# Mutating an antibody Fv against the methyltransferase RsmD

The target is 16S rRNA (guanine(966)-N(2))-methyltransferase RsmD from Chloroflexota.

Target sequence (residues unprefixed): MGTQISGGKDRGRRLYSVSADIRPTSQKLRLAIFSILSFLPDSPRVLDLYAGSGTFGLEALSRGAAHADFVEVNARLCKIIHMNIKLLGYQDRAKVIKTKVERSFDTLLTEYEDNFGGHDGGYDLVFLDPPYKNNPWEEVLGNPVWDVLMKPSGVLIAEHSTEMVLKDYYNKLICRQNRNYGDSSITIFKLSAN

Starting Fv (heavy chain H: and light chain L:, each numbered sequentially): VH: DVKLQESGGGLVQPGGSLKLSCAASGFTFSKFDMSWVRQTPEKRLEWVAYINSDGSTTYYPDTVKGRFTISRDNAKNTLYLQMNSLKEDTAMYYCARVLSRREPGFQFRVWGAGTTVTVSS VL: DIQMTQSPSSLSASLGGKVTITCKASQDIYKYLAWYQHKPGKGPRLLIHYATILAPGIPSRFSGSGSGRDYSFSISNLEPEDIATYYCLQFDSPSTFGGGTKLEIK

The predicted pose of the binder on its target:
Amino acid sequence: MGTQISGGKDRGRRLYSVSADIRPTSQKLRLAIFSILSFLPDSPRVLDLYAGSGTFGLEALSRGAAHADFVEVNARLCKIIHMNIKLLGYQDRAKVIKTKVERSFDTLLTEYEDNFGGHDGGYDLVFLDPPYKNNPWEEVLGNPVWDVLMKPSGVLIAEHSTEMVLKDYYNKLICRQNRNYGDSSITIFKLSAN
Amino acid sequence: DVKLQESGGGLVQPGGSLKLSCAASGFTFSKFDMSWVRQTPEKRLEWVAYINSDGSTTYYPDTVKGRFTISRDNAKNTLYLQMNSLKEDTAMYYCARVLSRREPGFQFRVWGAGTTVTVSS
Amino acid sequence: DIQMTQSPSSLSASLGGKVTITCKASQDIYKYLAWYQHKPGKGPRLLIHYATILAPGIPSRFSGSGSGRDYSFSISNLEPEDIATYYCLQFDSPSTFGGGTKLEIK
């Protein structure tokens, strides 16, 4: 049983998945997340952290994202992401980085520098849905790299359990919105104006 | 492969002028912001000039503002530092490639080996 | 300008040992901190940036930590090539360097 693309040019396509996906995302929460894409600039650049089978990044590509990077540590899940990229024909607009998220930032910074020289090449949208075992929020959200890796107008969306109360700010990221959808919630962050 | 090589250092009298050059190779020079950083005789490091990739924006600390001019020639892959009215400016001068989009908070990944400027009567 | 107080100014340690160098900022710098290695006759070399992130090609025996105003840099399993002067750099506002730490191995 694969997840189905809900919008964009690939609407109705079923993705490869594994039954070990950690929890189903409610349809209402998914619609809320993807409605945010309509407020981004045309052809956004997207980062899918803790990507799993790549559902979020692939949905973003279907909805017009120019590029999606996927960070996933599990080799089996990375294969699934690659299979889904090939299934939808996004090989030229997608990249899979097999590593822990906390260890991905040097790779992401190096590629940003190489491709853009440190100018105008950040992400418009960052999404993360981490497993909650070790409280990754301080290390990931509090990381100073977002000032470089995100465009000033970019947004970061954290999906988390409703029981997990995220802080109003992490370093330069400031909470703009929190929405509860039963047992799951999203929190939307933007970079401070400074 | 990435290399920065400074030249043009030397002995100069107080009030004199000197122009430093930095030749860049192994990367697309025109993509990157550049800087000059100096090490004083007291072994302190201090940033002295910044220029963005197309040359449209420059920054200087107060200690050199109005006396130093950074420039670049992207067709020749070369960075320059024109130093005028020299005074307490004796130092090793390094060319550096900037690694950050925040201005004027710069960090530097690639450095040259430096060229020495000595201001002496 | 943000002042960086780096400690100690010099230290000596044994091969295979561990050393720690600290930098304290005059205000919060939000982890916009880098660590450089400088050897005579060469340009400085970036080791760590964003307080904790290793630059490409830098071995994991180098590490950084800290937040707010207080930052630390450590070298484990000291090797002869680690003889150098080490500098911190804040880059939250106009960049300023710490005063440096000269490391000798005995």

All structures and binding effects described here are computed, not measured.

## 1. H:R109Y

Owing to H:R109Y, the complex is predicted to weaken. H:Arg109, in CDR-H3, forms a salt bridge with Glu113 on a target helix, whereas the uncharged tyrosine only grazes it. The lost charge pairing is a likely cost, though other contacts shift too. The starting design remains the baseline.

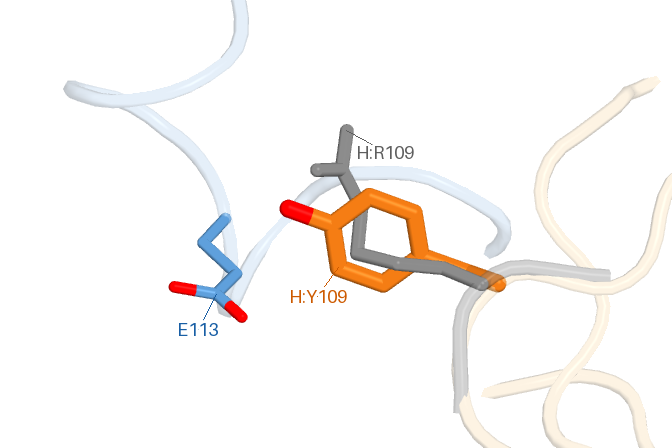
H:R109Y near Glu113, with the old binder overlaid on the new pose, the old side chain gray, the new one orange and target residues blue. These views use one predicted model apiece and draw its polar contacts as dashes; some don't hold up in repeat predictions, and the text doesn't count them.

## 2. L:Y32V/L:Y50W

For binding to the target, L:Y32V/L:Y50W is predicted to be severely detrimental. In the baseline, L:Tyr32 (CDR-L1) hydrogen-bonds to the Pro144 backbone and lies against Pro144, Asp147 and Lys172, while L:Tyr50 (CDR-L2) covers Leu109, Pro144 and Val145. The mutant cannot be placed reliably on the target, so its contacts cannot show which mutation is responsible. Both are dropped.

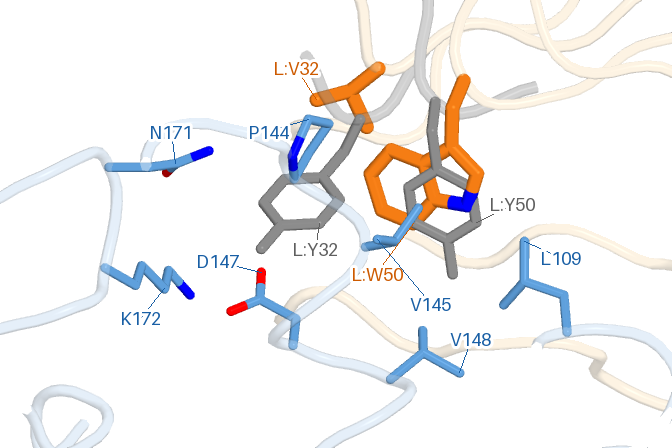
L:Y32V/L:Y50W with target residues including Leu109, Pro144, Val145, Asp147 and Lys172.

## 3. H:R101I/L:A55R

The computed binding verdict on H:R101I/L:A55R is much worse. H:Arg101 (CDR-H3) hydrogen-bonds to the backbone of Asp147, Val148 and Met150. Isoleucine rests against Asp147 and Val148, but its side chain cannot donate such bonds. In CDR-L2, L:Arg55 adds only a faint contact with Glu113 where alanine had no stable partner. The lost bonds may matter, but the two effects cannot be separated. Neither mutation is kept.

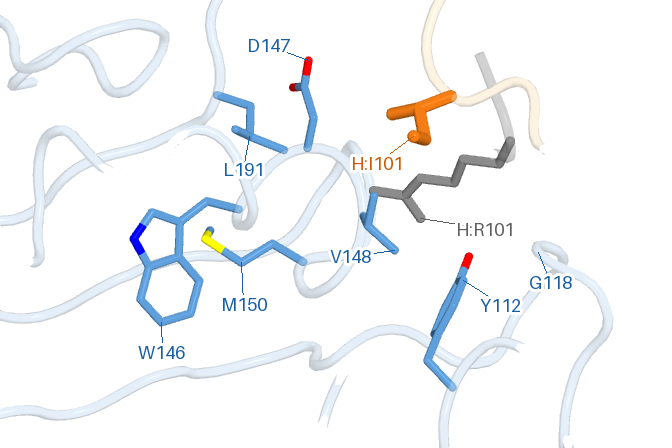
H:R101I with target residues including Asp147, Val148 and Met150.

## 4. L:P56N

L:P56N is predicted to improve binding. L:Pro56, in CDR-L2, simply leans on Asp106. Asparagine keeps that contact, hydrogen-bonds to Thr107 and bonds to Asp106 through its own backbone. Proline lacks a backbone NH and a polar side chain, so asparagine plausibly suits this polar stretch of helix better. L:His49 and H:Arg109 also engage Asp106, while CDR-H3 loses some contacts elsewhere. This mutant becomes the baseline.

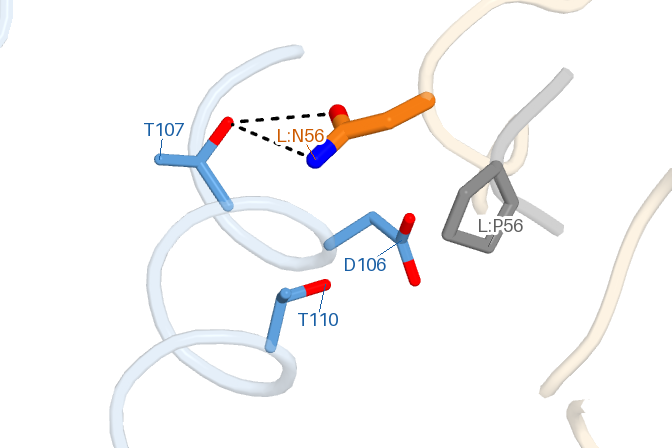
L:P56N with Asp106, Thr107 and Thr110.

## 5. L:A55K

When L:A55K is introduced into the baseline, predicted binding improves. L:Ala55 hardly reaches Asp106, but lysine forms a salt bridge with it. H:Arg109 gives up its own bridge to Asp106 and settles against Glu113, and L:Asn56 gains a hydrogen bond to Asp106. Giving this acid a dedicated partner probably helps. Arginine at L:55 made no such bridge in mutant 3, though its background differed. L:A55K is carried forward.

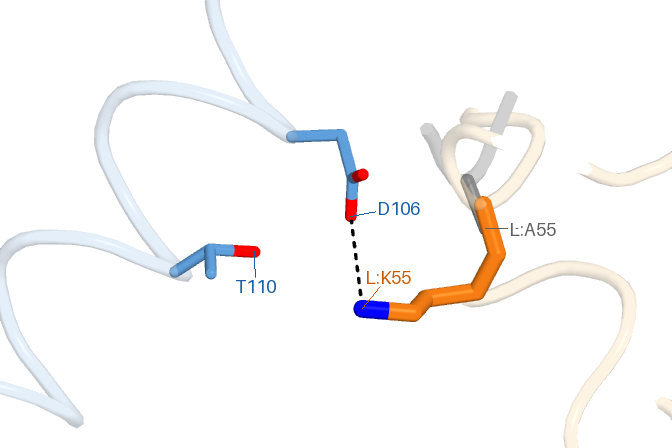
L:A55K with Asp106 and Thr110.

## 6. H:R97K

Owing to H:R97K, the modelled complex weakens. H:Arg97, at the base of CDR-H3, forms a salt bridge with Glu113, which lysine scarcely contacts. H:Asp33 also loses its packing against His119. Since the charge is unchanged, arginine's longer reach and broad guanidinium group seem to matter. The baseline keeps arginine.

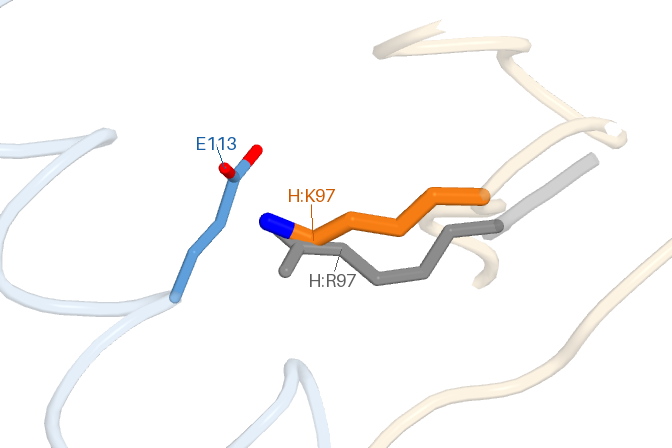
H:R97K with Glu113.

## 7. L:Y30M

For predicted binding, L:Y30M is essentially neutral. L:Tyr30, in CDR-L1, hydrogen-bonds through its backbone to Asn171 in a target loop. Methionine preserves that bond and adds some packing against Asn171. A backbone bond needs no particular side chain, which may explain the tolerance. The baseline is unchanged.

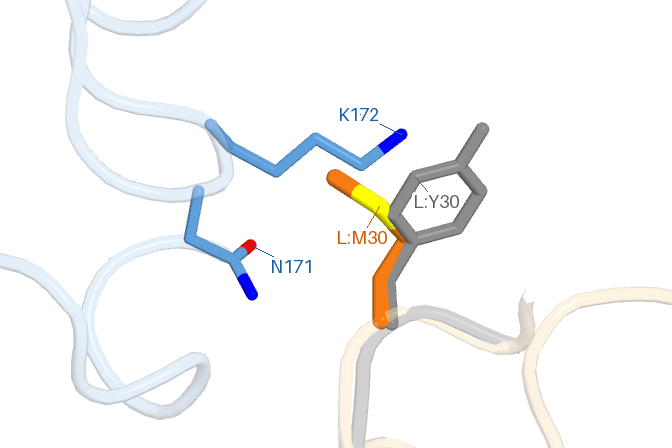
L:Y30M with Asn171 and Lys172.

## 8. H:K31Q

With H:K31Q, the computed verdict is worse binding. H:Lys31, in CDR-H1, hydrogen-bonds to the Asn115 backbone in the current baseline. Glutamine only brushes Asp114, Phe116, Gly117 and His119, and H:Asp33 again loses its packing against His119. Lysine's length and charge probably suit the backbone carbonyls at this acidic helix end. The mutation is discarded.

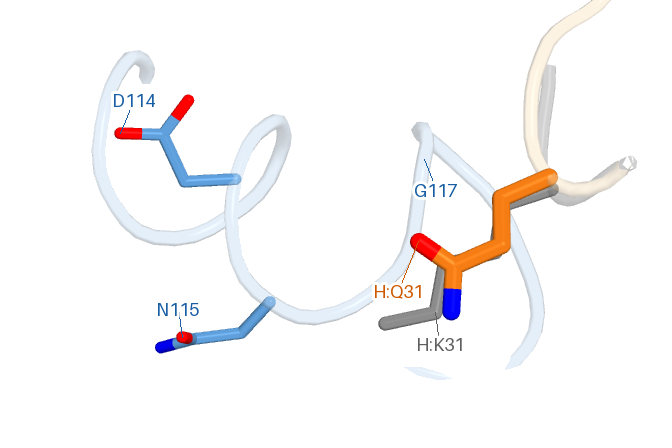
H:K31Q with Asp114, Asn115 and Gly117.

## 9. L:Y50L

L:Y50L is expected to make little difference to binding. Leucine still covers Pro144 and Val145 but loses the tyrosine's contact with Leu109. Elsewhere, L:Lys55 gains a hydrogen bond to Thr110 and L:Tyr30 meets Lys172. This hydrophobic patch apparently accepts an aliphatic side chain as well as a ring. The baseline retains tyrosine.

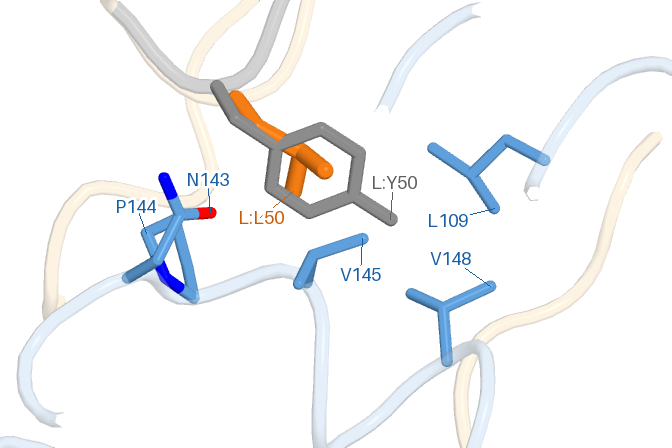
L:Y50L with target residues including Leu109, Pro144 and Val145.

## 10. L:Y32L

When L:Y32L enters the baseline, predicted binding declines. Here L:Tyr32 lies against Pro144 and Lys172 and hydrogen-bonds to Asp147. Leucine makes only glancing contact with the first two and has no hydroxyl for the third. A new salt bridge from L:Asp92 to Lys172 does not appear to compensate. The site seems to want both ring and hydroxyl, which valine in mutant 2 also lacks. Tyrosine stays.

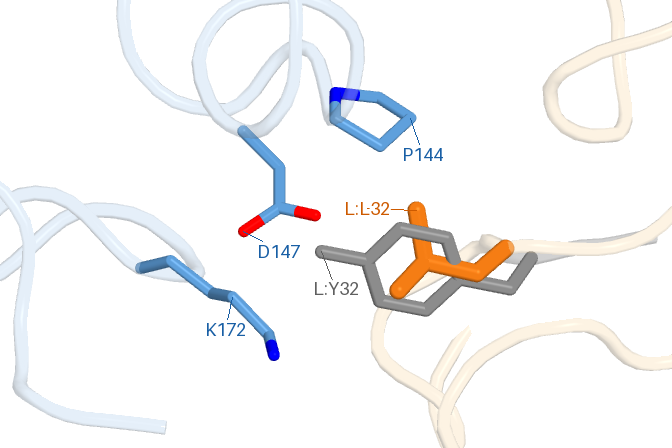
L:Y32L with Pro144, Asp147 and Lys172.

## 11. H:R102Y

Owing to H:R102Y, the complex is expected to weaken sharply. H:Arg102, in CDR-H3, touches Asn194 and sits near the like-charged Lys172. Tyrosine lies against Pro152 instead, and H:Asp33 loses its packing against His119. Removing a possible repulsion looks helpful on paper, and these contacts do not explain so large a loss. The mutation is not kept.

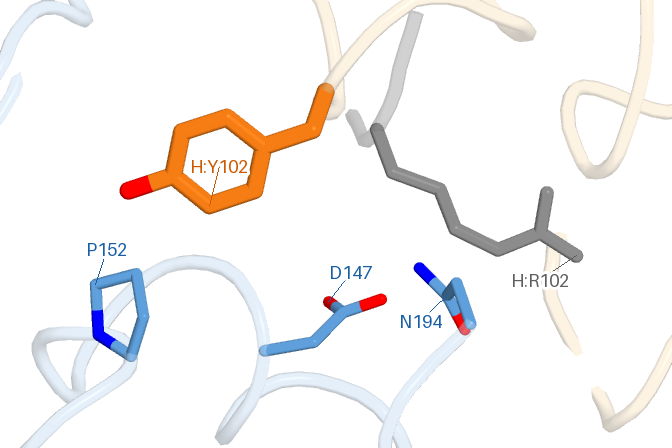
H:R102Y with Asp147, Pro152 and Asn194.

## 12. H:R102L

For binding to the target, H:R102L is predicted to be detrimental, though less so than tyrosine. Leucine gives up the Asn194 contact and finds no lasting partner. Both replacements remove a positive charge near Asp147, with which H:Arg102 paired in the starting design. Electrostatics may therefore contribute, although the baseline shows no such bridge. Arginine stays.

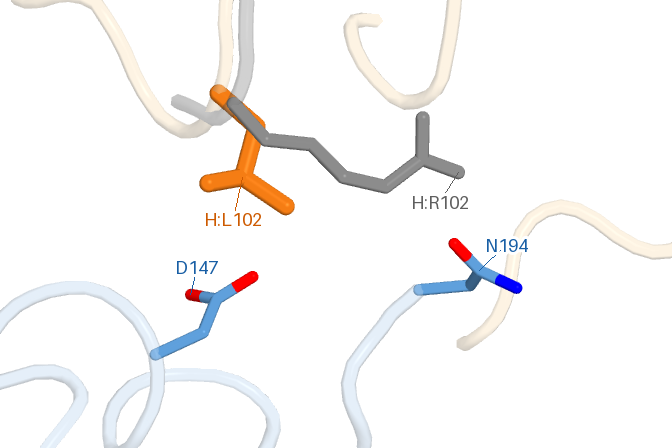
H:R102L with Asp147 and Asn194.

## 13. L:Y30N/L:L54Y

The computed verdict on L:Y30N/L:L54Y is improved binding. L:Asn30 hydrogen-bonds to Asn171 through its side chain, where tyrosine used its backbone. In CDR-L2, L:Tyr54 only skims Asp106, as leucine did. L:Tyr50 gains a backbone hydrogen bond to Asn143, and H:Arg102 no longer crowds Lys172. Pairing two amides is chemically sensible, but neither mutation is tested alone, so the credit belongs to the pair. Both join the baseline.

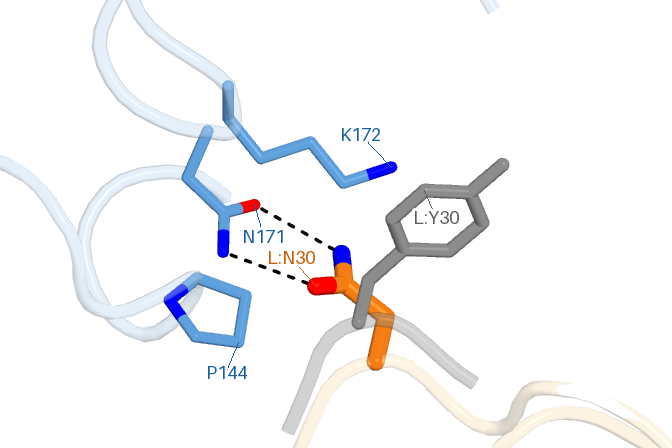
L:Y30N with Pro144, Asn171 and Lys172.

## 14. H:R109K

H:R109K is predicted to impair binding. Lysine keeps both the packing and the salt bridge with Glu113, so the local contacts do not explain the decline. The losses fall on the light chain: L:Tyr32 with Lys172, L:His49 with Asp106, and L:Tyr50 with Asn143. As tyrosine also fares worse here, arginine's shape as well as its charge may help seat the Fv. The baseline is unchanged.

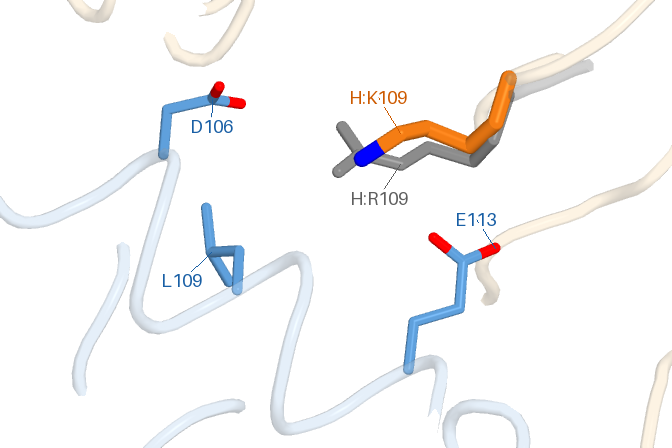
H:R109K with Asp106, Leu109 and Glu113.

## 15. H:D33L/L:I53F

When H:D33L/L:I53F is introduced, predicted binding holds roughly steady. In CDR-H1, leucine still touches His119 but loses the aspartate's hydrogen bond to it. In CDR-L2, phenylalanine keeps the isoleucine's contacts with Phe105 and Val145 and trades Asp106 for Asn143. Each mutation could be harmless, or a loss could offset a gain. Neither is carried forward.

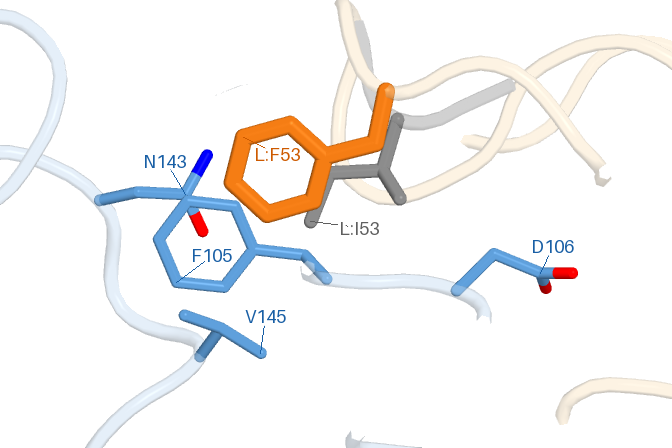
L:I53F with Phe105, Asp106, Asn143 and Val145.

## 16. H:F32L

With H:F32L, the modelled complex stays about as strong as before. H:Phe32, in CDR-H1, lies against Glu113 and Gly117, while the smaller leucine reaches only Glu113. H:Arg97 gains a salt bridge to Asp114 and H:Leu99 meets Leu109, perhaps making up the difference. The baseline keeps phenylalanine.

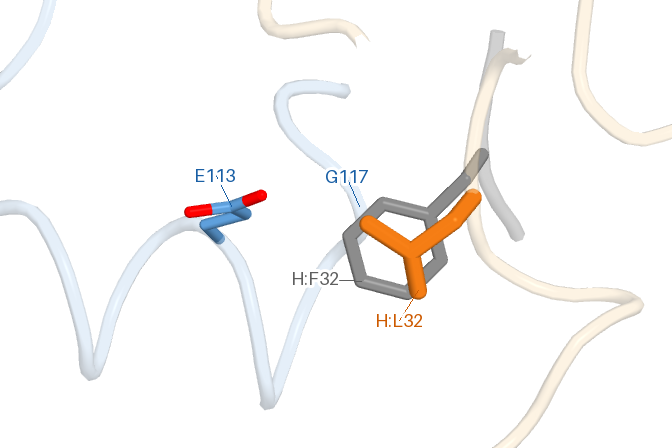
H:F32L with Glu113 and Gly117.

## The resulting design

The best design is mutant 13, which carries L:Y30N/L:L54Y/L:A55K/L:P56N. It is predicted to bind far better than the starting Fv, and its interface is modelled with confidence.

Final sequence: VH: DVKLQESGGGLVQPGGSLKLSCAASGFTFSKFDMSWVRQTPEKRLEWVAYINSDGSTTYYPDTVKGRFTISRDNAKNTLYLQMNSLKEDTAMYYCARVLSRREPGFQFRVWGAGTTVTVSS VL: DIQMTQSPSSLSASLGGKVTITCKASQDINKYLAWYQHKPGKGPRLLIHYATIYKNGIPSRFSGSGSGRDYSFSISNLEPEDIATYYCLQFDSPSTFGGGTKLEIK

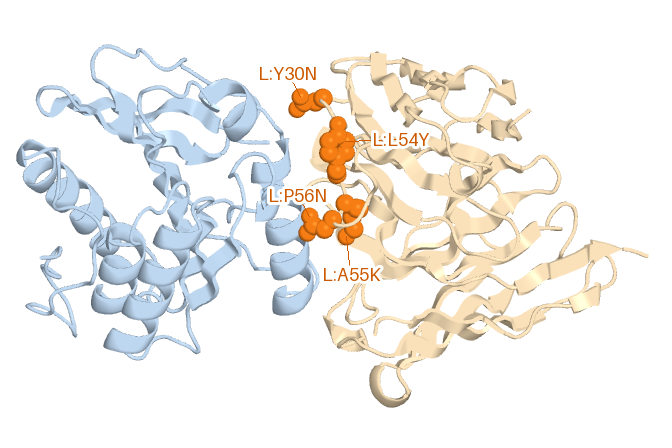
The whole final complex, with the target pale blue, the binder pale orange and side chains that differ from the start as orange spheres.

## What this target wants from a binder

The predictions favor positive and hydrogen-bonding partners for the acids on the target's helices. Asp106 and Thr107 are well served by lysine at L:55 and asparagine at L:56, supported by the framework residue L:His49. Glu113 prefers arginine at both H:97 and H:109, and the backbone near Asn115 prefers lysine to glutamine at H:31.

Around Pro144, Asp147 and Lys172, the models favor tyrosine at L:32 and arginine at H:102. H:Arg101, which forms a salt bridge with Asp147 in the final design, is also worth keeping, though it was never mutated alone. The patch of Phe105, Leu109, Pro144 and Val145 takes hydrophobic side chains at L:50 and L:53, with some apparent freedom of shape. H:32 tolerates leucine and L:30 methionine, while L:Asn30 is favored only as tested, together with L:Tyr54.

The predictions argue against removing positive charges from these heavy-chain positions, replacing L:Tyr32 with a small aliphatic residue, and treating lysine as interchangeable with arginine beside Glu113.